# Designing an antibody Fv against a DUF2508 protein

The target is a DUF2508 domain-containing protein from Bacillota: MPKTAAREQHVNASDLSPEQQKLLRDVLKAREEWRAAHSYFNNASDPALVDHAILLLEAAERKYMFLLKEAKAQGLTVDAF

The starting Fv, with VH and VL each numbered sequentially, is: VH: QVQLQESGAEVMKPGASVKISCKATGYTFTDYYMEWVKQRPGHGLEWIGEIDPSDGYTYYNEKFKGKATFTADTSSNTAYMQLSSLTSEDSAVYYCARRLTTELYWGQGTTLTVSS VL: DIELTQSPATLSVTPGDSVSLSCRASQSISKYLHWYQQKSHESPRLLIKYANALESGIPSRFSGSGSGTDFTLSINSVETEDFGMYFCQQIGSKTTTFGGGTKLEIK

The predicted pose of the binder on its target:
């Protein structure tokens, strides 16, 4: 759950089902992991680390896009995060 | 459909500064790095650097430090590159490009001509 | 920086010919190389990623091969729309670099 002062995220969290609350947490975590994978790739200097970083990027992007699509299908907004 | 619309061609005098814009549509602007690339005939393509629009992080190719400055405006989904202290060596086509994983999706390019 | 050397600088061919374009890296970059096409007065377009993965929407006459230091872009039966510049990009290091390009022109 986002814990920001943003009206929609925090006020609306009590209106969401436990399953919807988990989905939003999973989206945010996936986005964080994907952004972290970008940073890891940008800092990889060893060829073996570059390979690992690209695999992480591909996997993290697919996970984030899948969860984001699921959240949008349920009418949930993640833009306020 | 993803689009990167760059600002129009510029003609500048040596010593001036210019700011090139790149408006992004069709995707979530803050999810992807924006890259900048210089193209001159006979010099090929040179990577200038990148900006993360989500937090403003920038990284510059050493060759362009002090020459290029990146900013991003998330309210208008627009990335900017400022080039300072222009010389004739800065005459080129400048592209913004969205970095997906590692590959680029390119804007249409902005032609900069620096002449007296 | 990792240097990419493309050869030949220019290929003059007739539509229907098959061609191969070379990109050689100054050090091993595994498969971490992309190919782009740039037609006159246009921006680059991604053709192939990671040496051999054809991008969606790109005709199957394009293919890529290689790993390490030697990479090849192949065009089977060149069509009129294929004339233009081709360049490779390495993403095996933090500072990405590009090859000097190969011009594919009509004979």
């Amino acid at each position: 759950m986002p814990k920001t002062a943003a009206r929609e995220q925090h006020v609306n969290a009590s209106d969401l089902s436990p399953e919807q609350q988990k989905l939003l947490r999973d989206v945010l975590k996936a986005r964080e992991e994907w952004r972290a994978a970008h940073s890891y790739f940008n800092n990889a200097s060893d060829p073996a680390l570059v390979d690992h970083a690209i695999l992480l990027l591909e996997a993290a992007e697919r996970k984030y896009m899948f969860l984001l699509k699921e959240a949008k299908a349920q009418g949930l907004t993640v833009d306020a995060f | 459909q993803v689009q990167l619309q760059e600002s129009g061609a510029e003609v500048m005098k040596p010593g001036a500064s210019v700011k090139i814009s790149c408006k992004a549509t069709g995707y979530t602007f803050t999810d992807y790095y924006m890259e900048w690339v210089k193209q001159r005939p006979g010099h090929g393509l040179e990577w200038i650097g990148e900006i993360d629009p989500s937090d403003g992080y920038t990284y510059y190719n050493e060759k362009f430090k002090g020459k290029a400055t990146f900013t991003a405006d998330t309210s208008s989904n627009t990335a900017y590159m400022q080039l300072s202290s222009l010389t004739s060596e800065d005459s080129a086509v400048y592209y913004c490009a969205r970095r997906l994983t590692t590959e680029l999706y390119w804007g249409q390019g902005t032609t900069l001509t620096v002449s007296s | 920086d990792i240097e990419l050397t493309q050869s030949p600088a220019t290929l003059s061919v007739t539509p229907g010919d098959s061609v191969s374009l070379s990109c050689r890296a100054s050090q091993s970059i595994s498969k971490y190389l992309h190919w782009y096409q740039q037609k006159s007065h246009e921006s680059p377009r991604l053709l192939i990623k990671y040496a051999n993965a054809l991008e969606s929407g790109i005709p199957s006459r394009f293919s890529g091969s290689g790993s390490g230091t030697d990479f090849t872009l192949s065009i089977n039966s060149v069509e009129t729309e294929d004339f233009g510049m081709y360049f490779c990009q390495q993403i095996g290091s933090k500072t990405t670099t590009f090859g000097g390009g190969t011009k594919l022109e009509i004979k």

All structures and binding effects described here come from computation rather than experiment.

## VH T101I

VH T101, in CDR-H3, rests against target L57 and E58 and hydrogen-bonds to E61. What happens when isoleucine takes its place?

The result is a large predicted loss, and the Fv cannot be placed reliably on the target. Isoleucine has no hydroxyl, so this parent sequence may depend on the bond to E61.

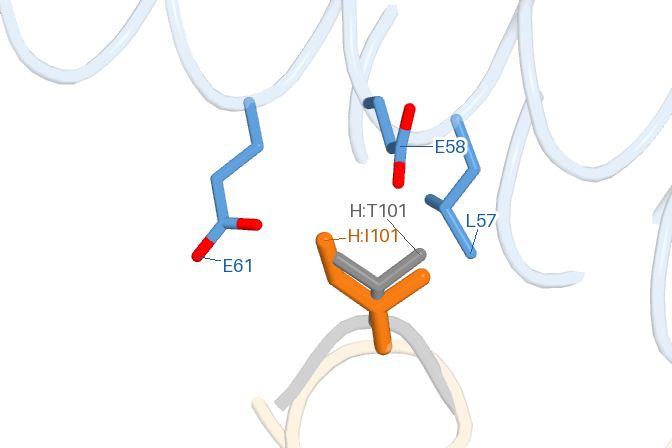
VH T101I beside target L57, E58 and E61, with the old side chain gray, the new one orange and target residues blue. The close-ups each come from a single predicted structure, whose polar contacts are dashed; only those that persist from model to model count as bonds in the text.

## VH T101I and VL S30R

VL S30, in CDR-L1, has no consistent contact with the target. How does arginine there combine with the same VH T101I substitution?

The pair gives a predicted loss against the starting sequence, though a smaller one than isoleucine alone. Arginine seems to soften the damage, but no dependable pose shows how.

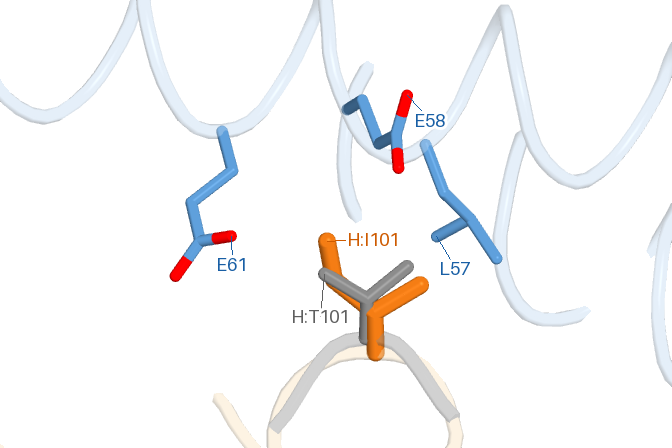
The VH T101I substitution of this pair, with target L57, E58 and E61.

## VH Y33F and VH L100V

VH Y33, in CDR-H1, lies against target H38 and N42 and hydrogen-bonds to N42, while VH L100, in CDR-H3, grazes H38. What comes of trimming them to phenylalanine and valine?

A large predicted loss follows, with the binding mode unresolved. Removing the hydroxyl that bonds to N42 is a plausible cause, although valine could contribute.

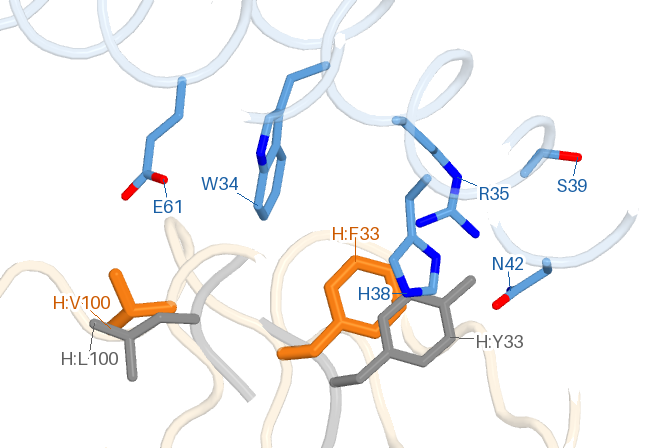
VH Y33F and VH L100V among target residues including W34, H38 and N42.

## VH D31N and VH Y33F

VH D31, in CDR-H1, forms a salt bridge with target R31, touches W34 and Y64, and makes a hydrogen bond to Y64 and a backbone one with R35. What if it becomes asparagine while VH Y33, the partner of target N42, becomes phenylalanine?

The predicted loss is again large, and no clear pose emerges. The shared VH Y33F substitution is a suspect, but neutralizing the aspartate may also matter.

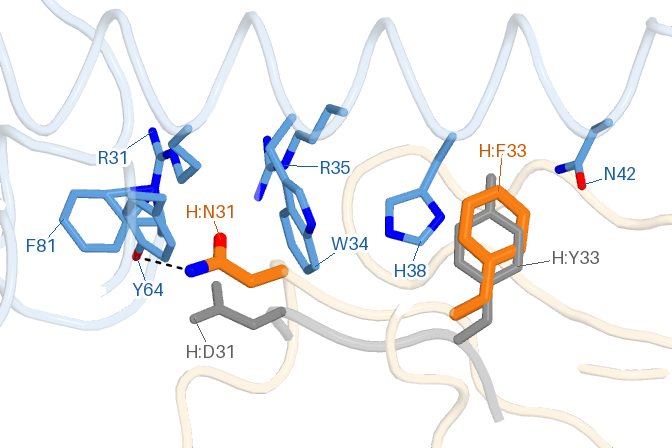
VH D31N and VH Y33F with target residues including R31, H38, N42 and Y64.

## VH T102M

VH T102, in CDR-H3, sits against target F41 and I54. How does methionine fare beside these nonpolar residues?

It brings a large predicted loss and leaves the pose uncertain. The long side chain may need more room than this patch offers.

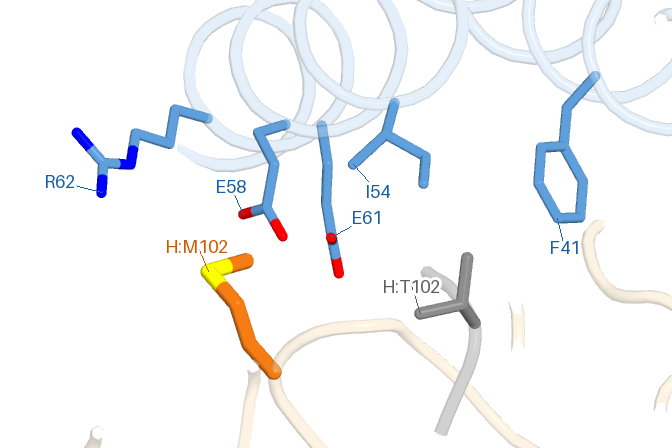
VH T102M overlaid on the earlier design's pose, near target F41, I54, E58, E61 and R62.

## VL K94L

VL K94, in CDR-L3, leans on target N42 and hydrogen-bonds to its backbone. Can leucine serve here?

This design shows a large predicted loss, with no trustworthy placement. Leucine's side chain cannot donate a hydrogen bond, which probably costs an anchor at N42.

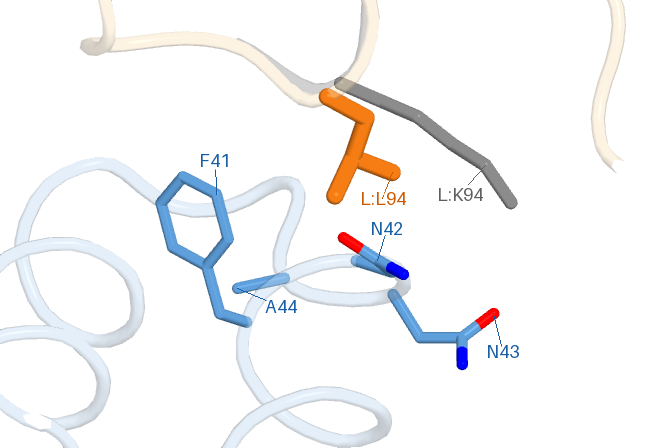
VL K94L overlaid on the earlier design's pose, near target F41, N42, N43 and A44.

## VL Y32F

VL Y32, in CDR-L1, covers target V50, D51 and I54 and hydrogen-bonds to D51. What does removing its hydroxyl do?

The predicted loss is large, and the complex has no well-defined pose. Because the ring remains, the bond to the acidic D51 is probably what is missed.

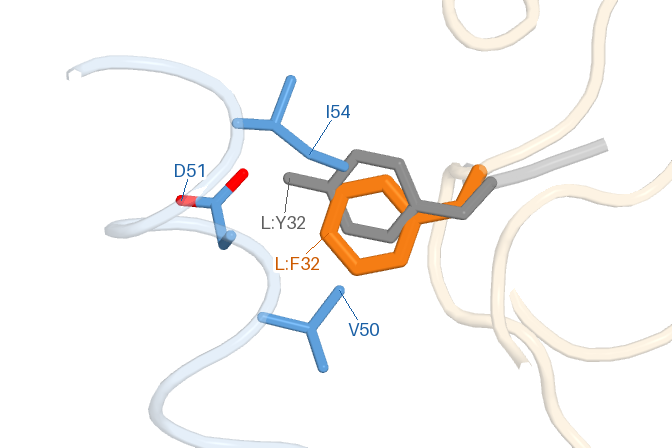
VL Y32F beside target V50, D51 and I54.

## VH D55E and VL K94R

VH D55, in CDR-H2, makes no lasting target contact, whereas VL K94 bonds to the backbone of target N42. What happens when both grow but keep their charges?

The pair yields a predicted gain and becomes the parent sequence. VH E55 remains unengaged, and VL R94 keeps lysine's contacts. Elsewhere, VH R99 gains a hydrogen bond to target H38, VH E50 loses its bond to target N42, and VH T101 leaves target E58. Arginine's broad donor group may suit the N42 backbone, but neither substitution can be credited alone.

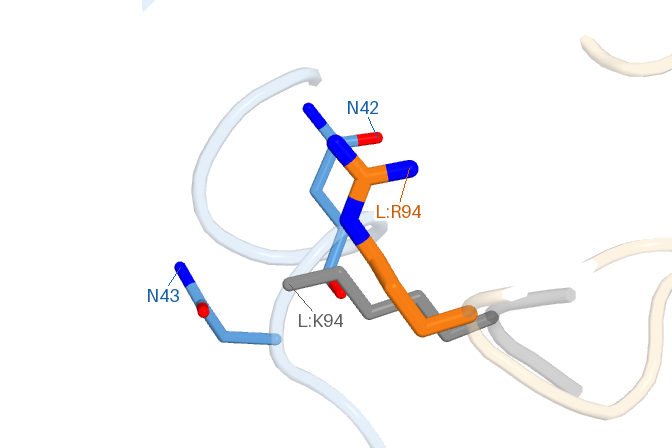
VL K94R beside target N42 and N43.

## VH D31P and VH E55I

VH D31 still pairs with target R31, touches W34 and bonds to Y64, while VH E55 has no regular partner. How do proline and isoleucine compare?

Together they cause a large predicted loss. VH P31 touches target W34 and Y64 without aspartate's polar bonds, and VH I55 reaches target R35. VH T30 also loses its backbone bond with target R31, and VH R99 leaves target F41. The missing polar contacts, or proline's rigidity, may outweigh the added packing.

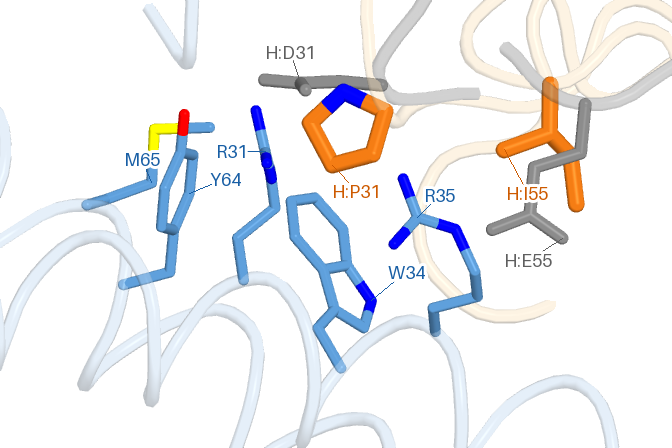
VH D31P and VH E55I with target R31, W34, R35, Y64 and M65.

## VH Y32F

In the parent sequence, VH Y32 of CDR-H1 lies against target W34 and hydrogen-bonds to E61. Is the ring alone enough?

Phenylalanine produces a predicted loss. It contacts target W34 and M65 but cannot bond to E61, suggesting that nonpolar contact does not repay the missing hydroxyl.

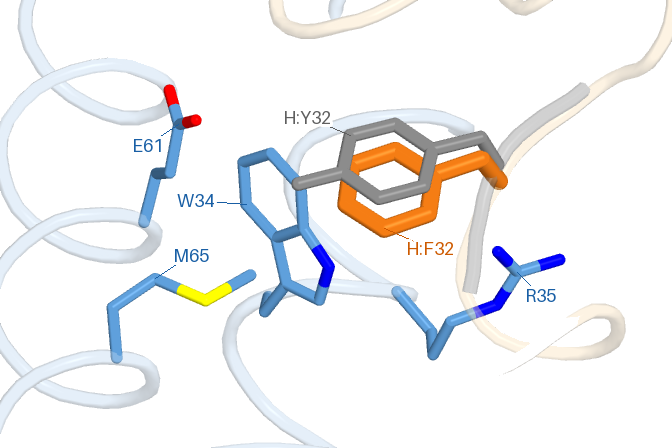
VH Y32F near target W34, R35, E61 and M65.

## VH Y33L

VH Y33 rests on target H38 and bonds to N42. What does a branched, nonaromatic leucine do here?

The outcome is a large predicted loss. VH L33 only brushes target N42 and gives up H38, so this position probably needs tyrosine's reach and polar tip.

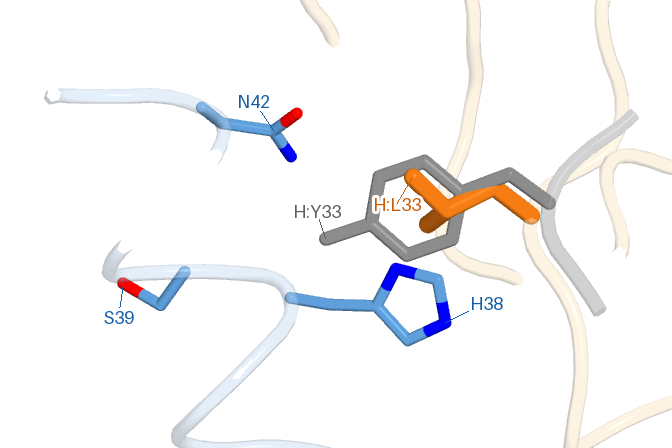
VH Y33L beside target H38, S39 and N42.

## VH E55G

VH E55 has no stable partner on the target. Does removing its side chain matter?

Predicted binding is essentially unchanged, and the parent sequence keeps glutamate. Glycine makes no consistent contact either, suggesting that this side chain contributes little.

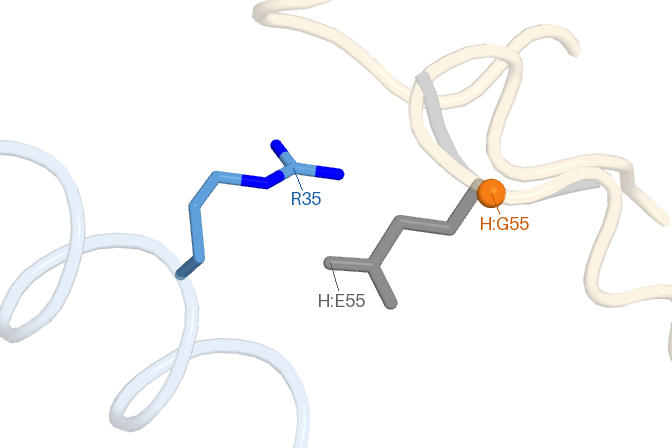
VH E55G with target R35.

## VH E55K and VL R94P

VH E55 is still unengaged, while VL R94 touches target N42 and bonds to its backbone. What follows from reversing the first residue's charge and making the second proline?

A large predicted loss results. VH K55 skims target E32, and VL P94 meets target S45 instead of N42, although VH E50 regains its bond to N42. As with leucine, the lack of a donor at VL position 94 is a likely cause, but lysine may share the blame.

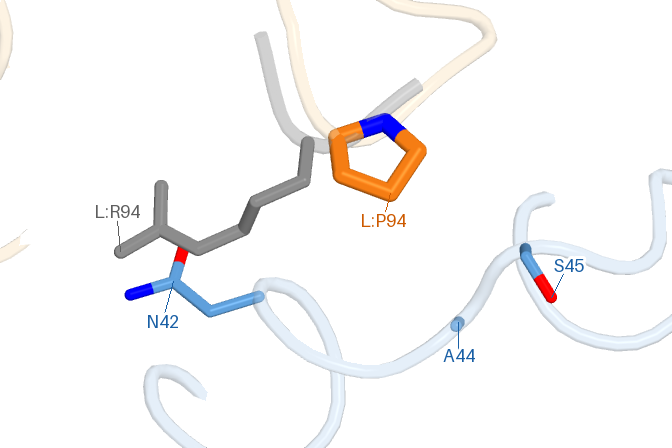
VL R94P near target N42, A44 and S45.

## VL I91A

VL I91, in CDR-L3, makes only glancing contact with target F41, V50 and I54. What happens when it shrinks to alanine?

This brings a predicted gain, and the substitution is carried forward. VL A91 still grazes target V50 and I54. VH Y32 now presses against target E61, and VH T101 and VL Y50 against target E58. Meanwhile, VH R99 releases target F41 and N42, and VL Y32 leaves target V50. A smaller side chain may let the loops settle differently, though alanine's own contacts do not explain the result.

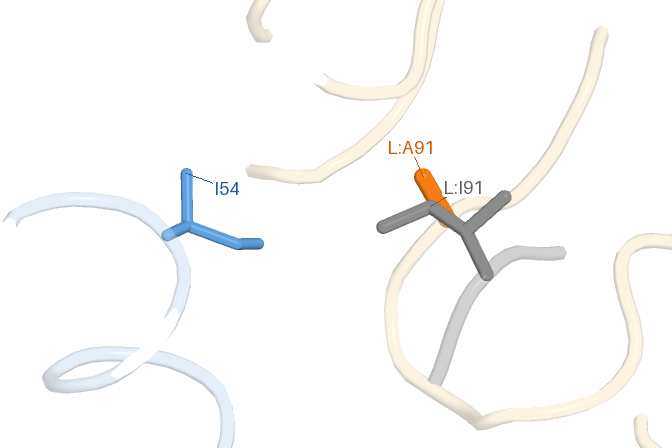
VL I91A beside target I54.

## VH T101I with VH E55, VL A91 and VL R94 in place

VH T101 now touches target L57 and E58, with no hydrogen bond to E61. How does isoleucine fare in this setting?

Here it gives a predicted gain and joins the parent sequence. VH I101 spans target W34, L57, E58 and E61. VH D31 trades packing against target W34 for a backbone bond with it, and both VH T30 and VH D31 lose their bonds to target R31. With threonine's bond to E61 already absent, isoleucine may add contact surface at little cost, which could explain the reversal.

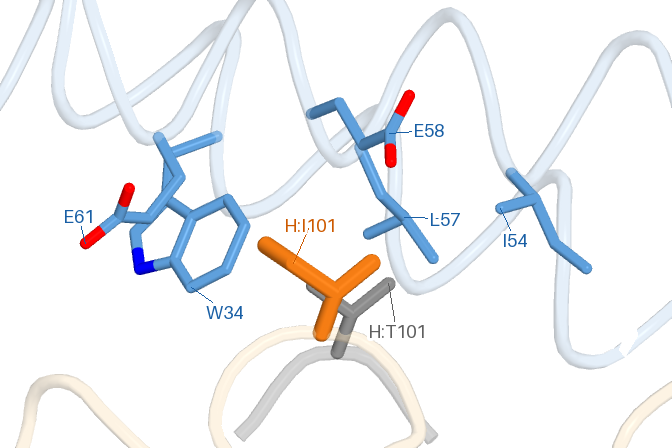
VH T101I among target W34, I54, L57, E58 and E61.

## VL S30H

VL S30 now just reaches target D51. Does histidine make a difference?

There is no appreciable predicted change, so serine stays. Histidine meets D51 just as lightly, which suggests a peripheral position.

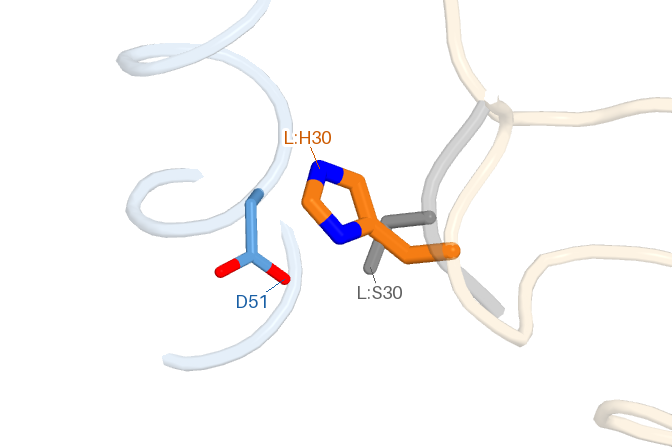
VL S30H beside target D51.

## What the predictions favor

The best design carries VH D55E, VH T101I, VL I91A and VL K94R, with a confidently modelled interface and a large predicted gain over the start.

Its sequence is: VH: QVQLQESGAEVMKPGASVKISCKATGYTFTDYYMEWVKQRPGHGLEWIGEIDPSEGYTYYNEKFKGKATFTADTSSNTAYMQLSSLTSEDSAVYYCARRLITELYWGQGTTLTVSS VL: DIELTQSPATLSVTPGDSVSLSCRASQSISKYLHWYQQKSHESPRLLIKYANALESGIPSRFSGSGSGTDFTLSINSVETEDFGMYFCQQAGSRTTTFGGGTKLEIK

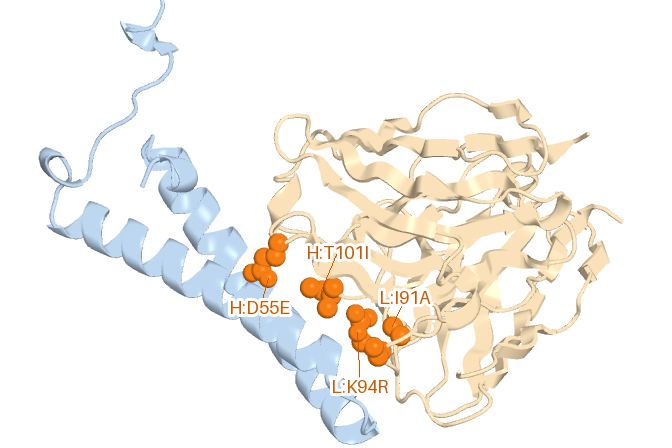
The final complex, with the target pale blue, the binder pale orange and side chains that differ from the start as orange spheres.

On this largely helical surface, the predictions favor tyrosines that both pack and hydrogen-bond: VH Y32 at target W34 and E61, VH Y33 at target H38 and N42, and VL Y32 at target I54 and D51. They also favor a long donor such as arginine at VL position 94, facing the backbone of target N42. VH D31, bonded to target Y64, appears worth keeping, although its replacements come only in paired substitutions.

Size preferences are local. Compact residues suit VH position 102 and VL position 91, both near target I54. Isoleucine at VH position 101 suits the patch around target W34 and L57, but is favored only in the design holding the other accepted substitutions. VH position 55 and VL position 30 appear more tolerant.

The predictions argue against stripping the tyrosine hydroxyls, putting methionine at VH position 102, or making VL position 94 nonpolar. Added hydrophobic surface seems to help where it sacrifices no hydrogen bond at that position.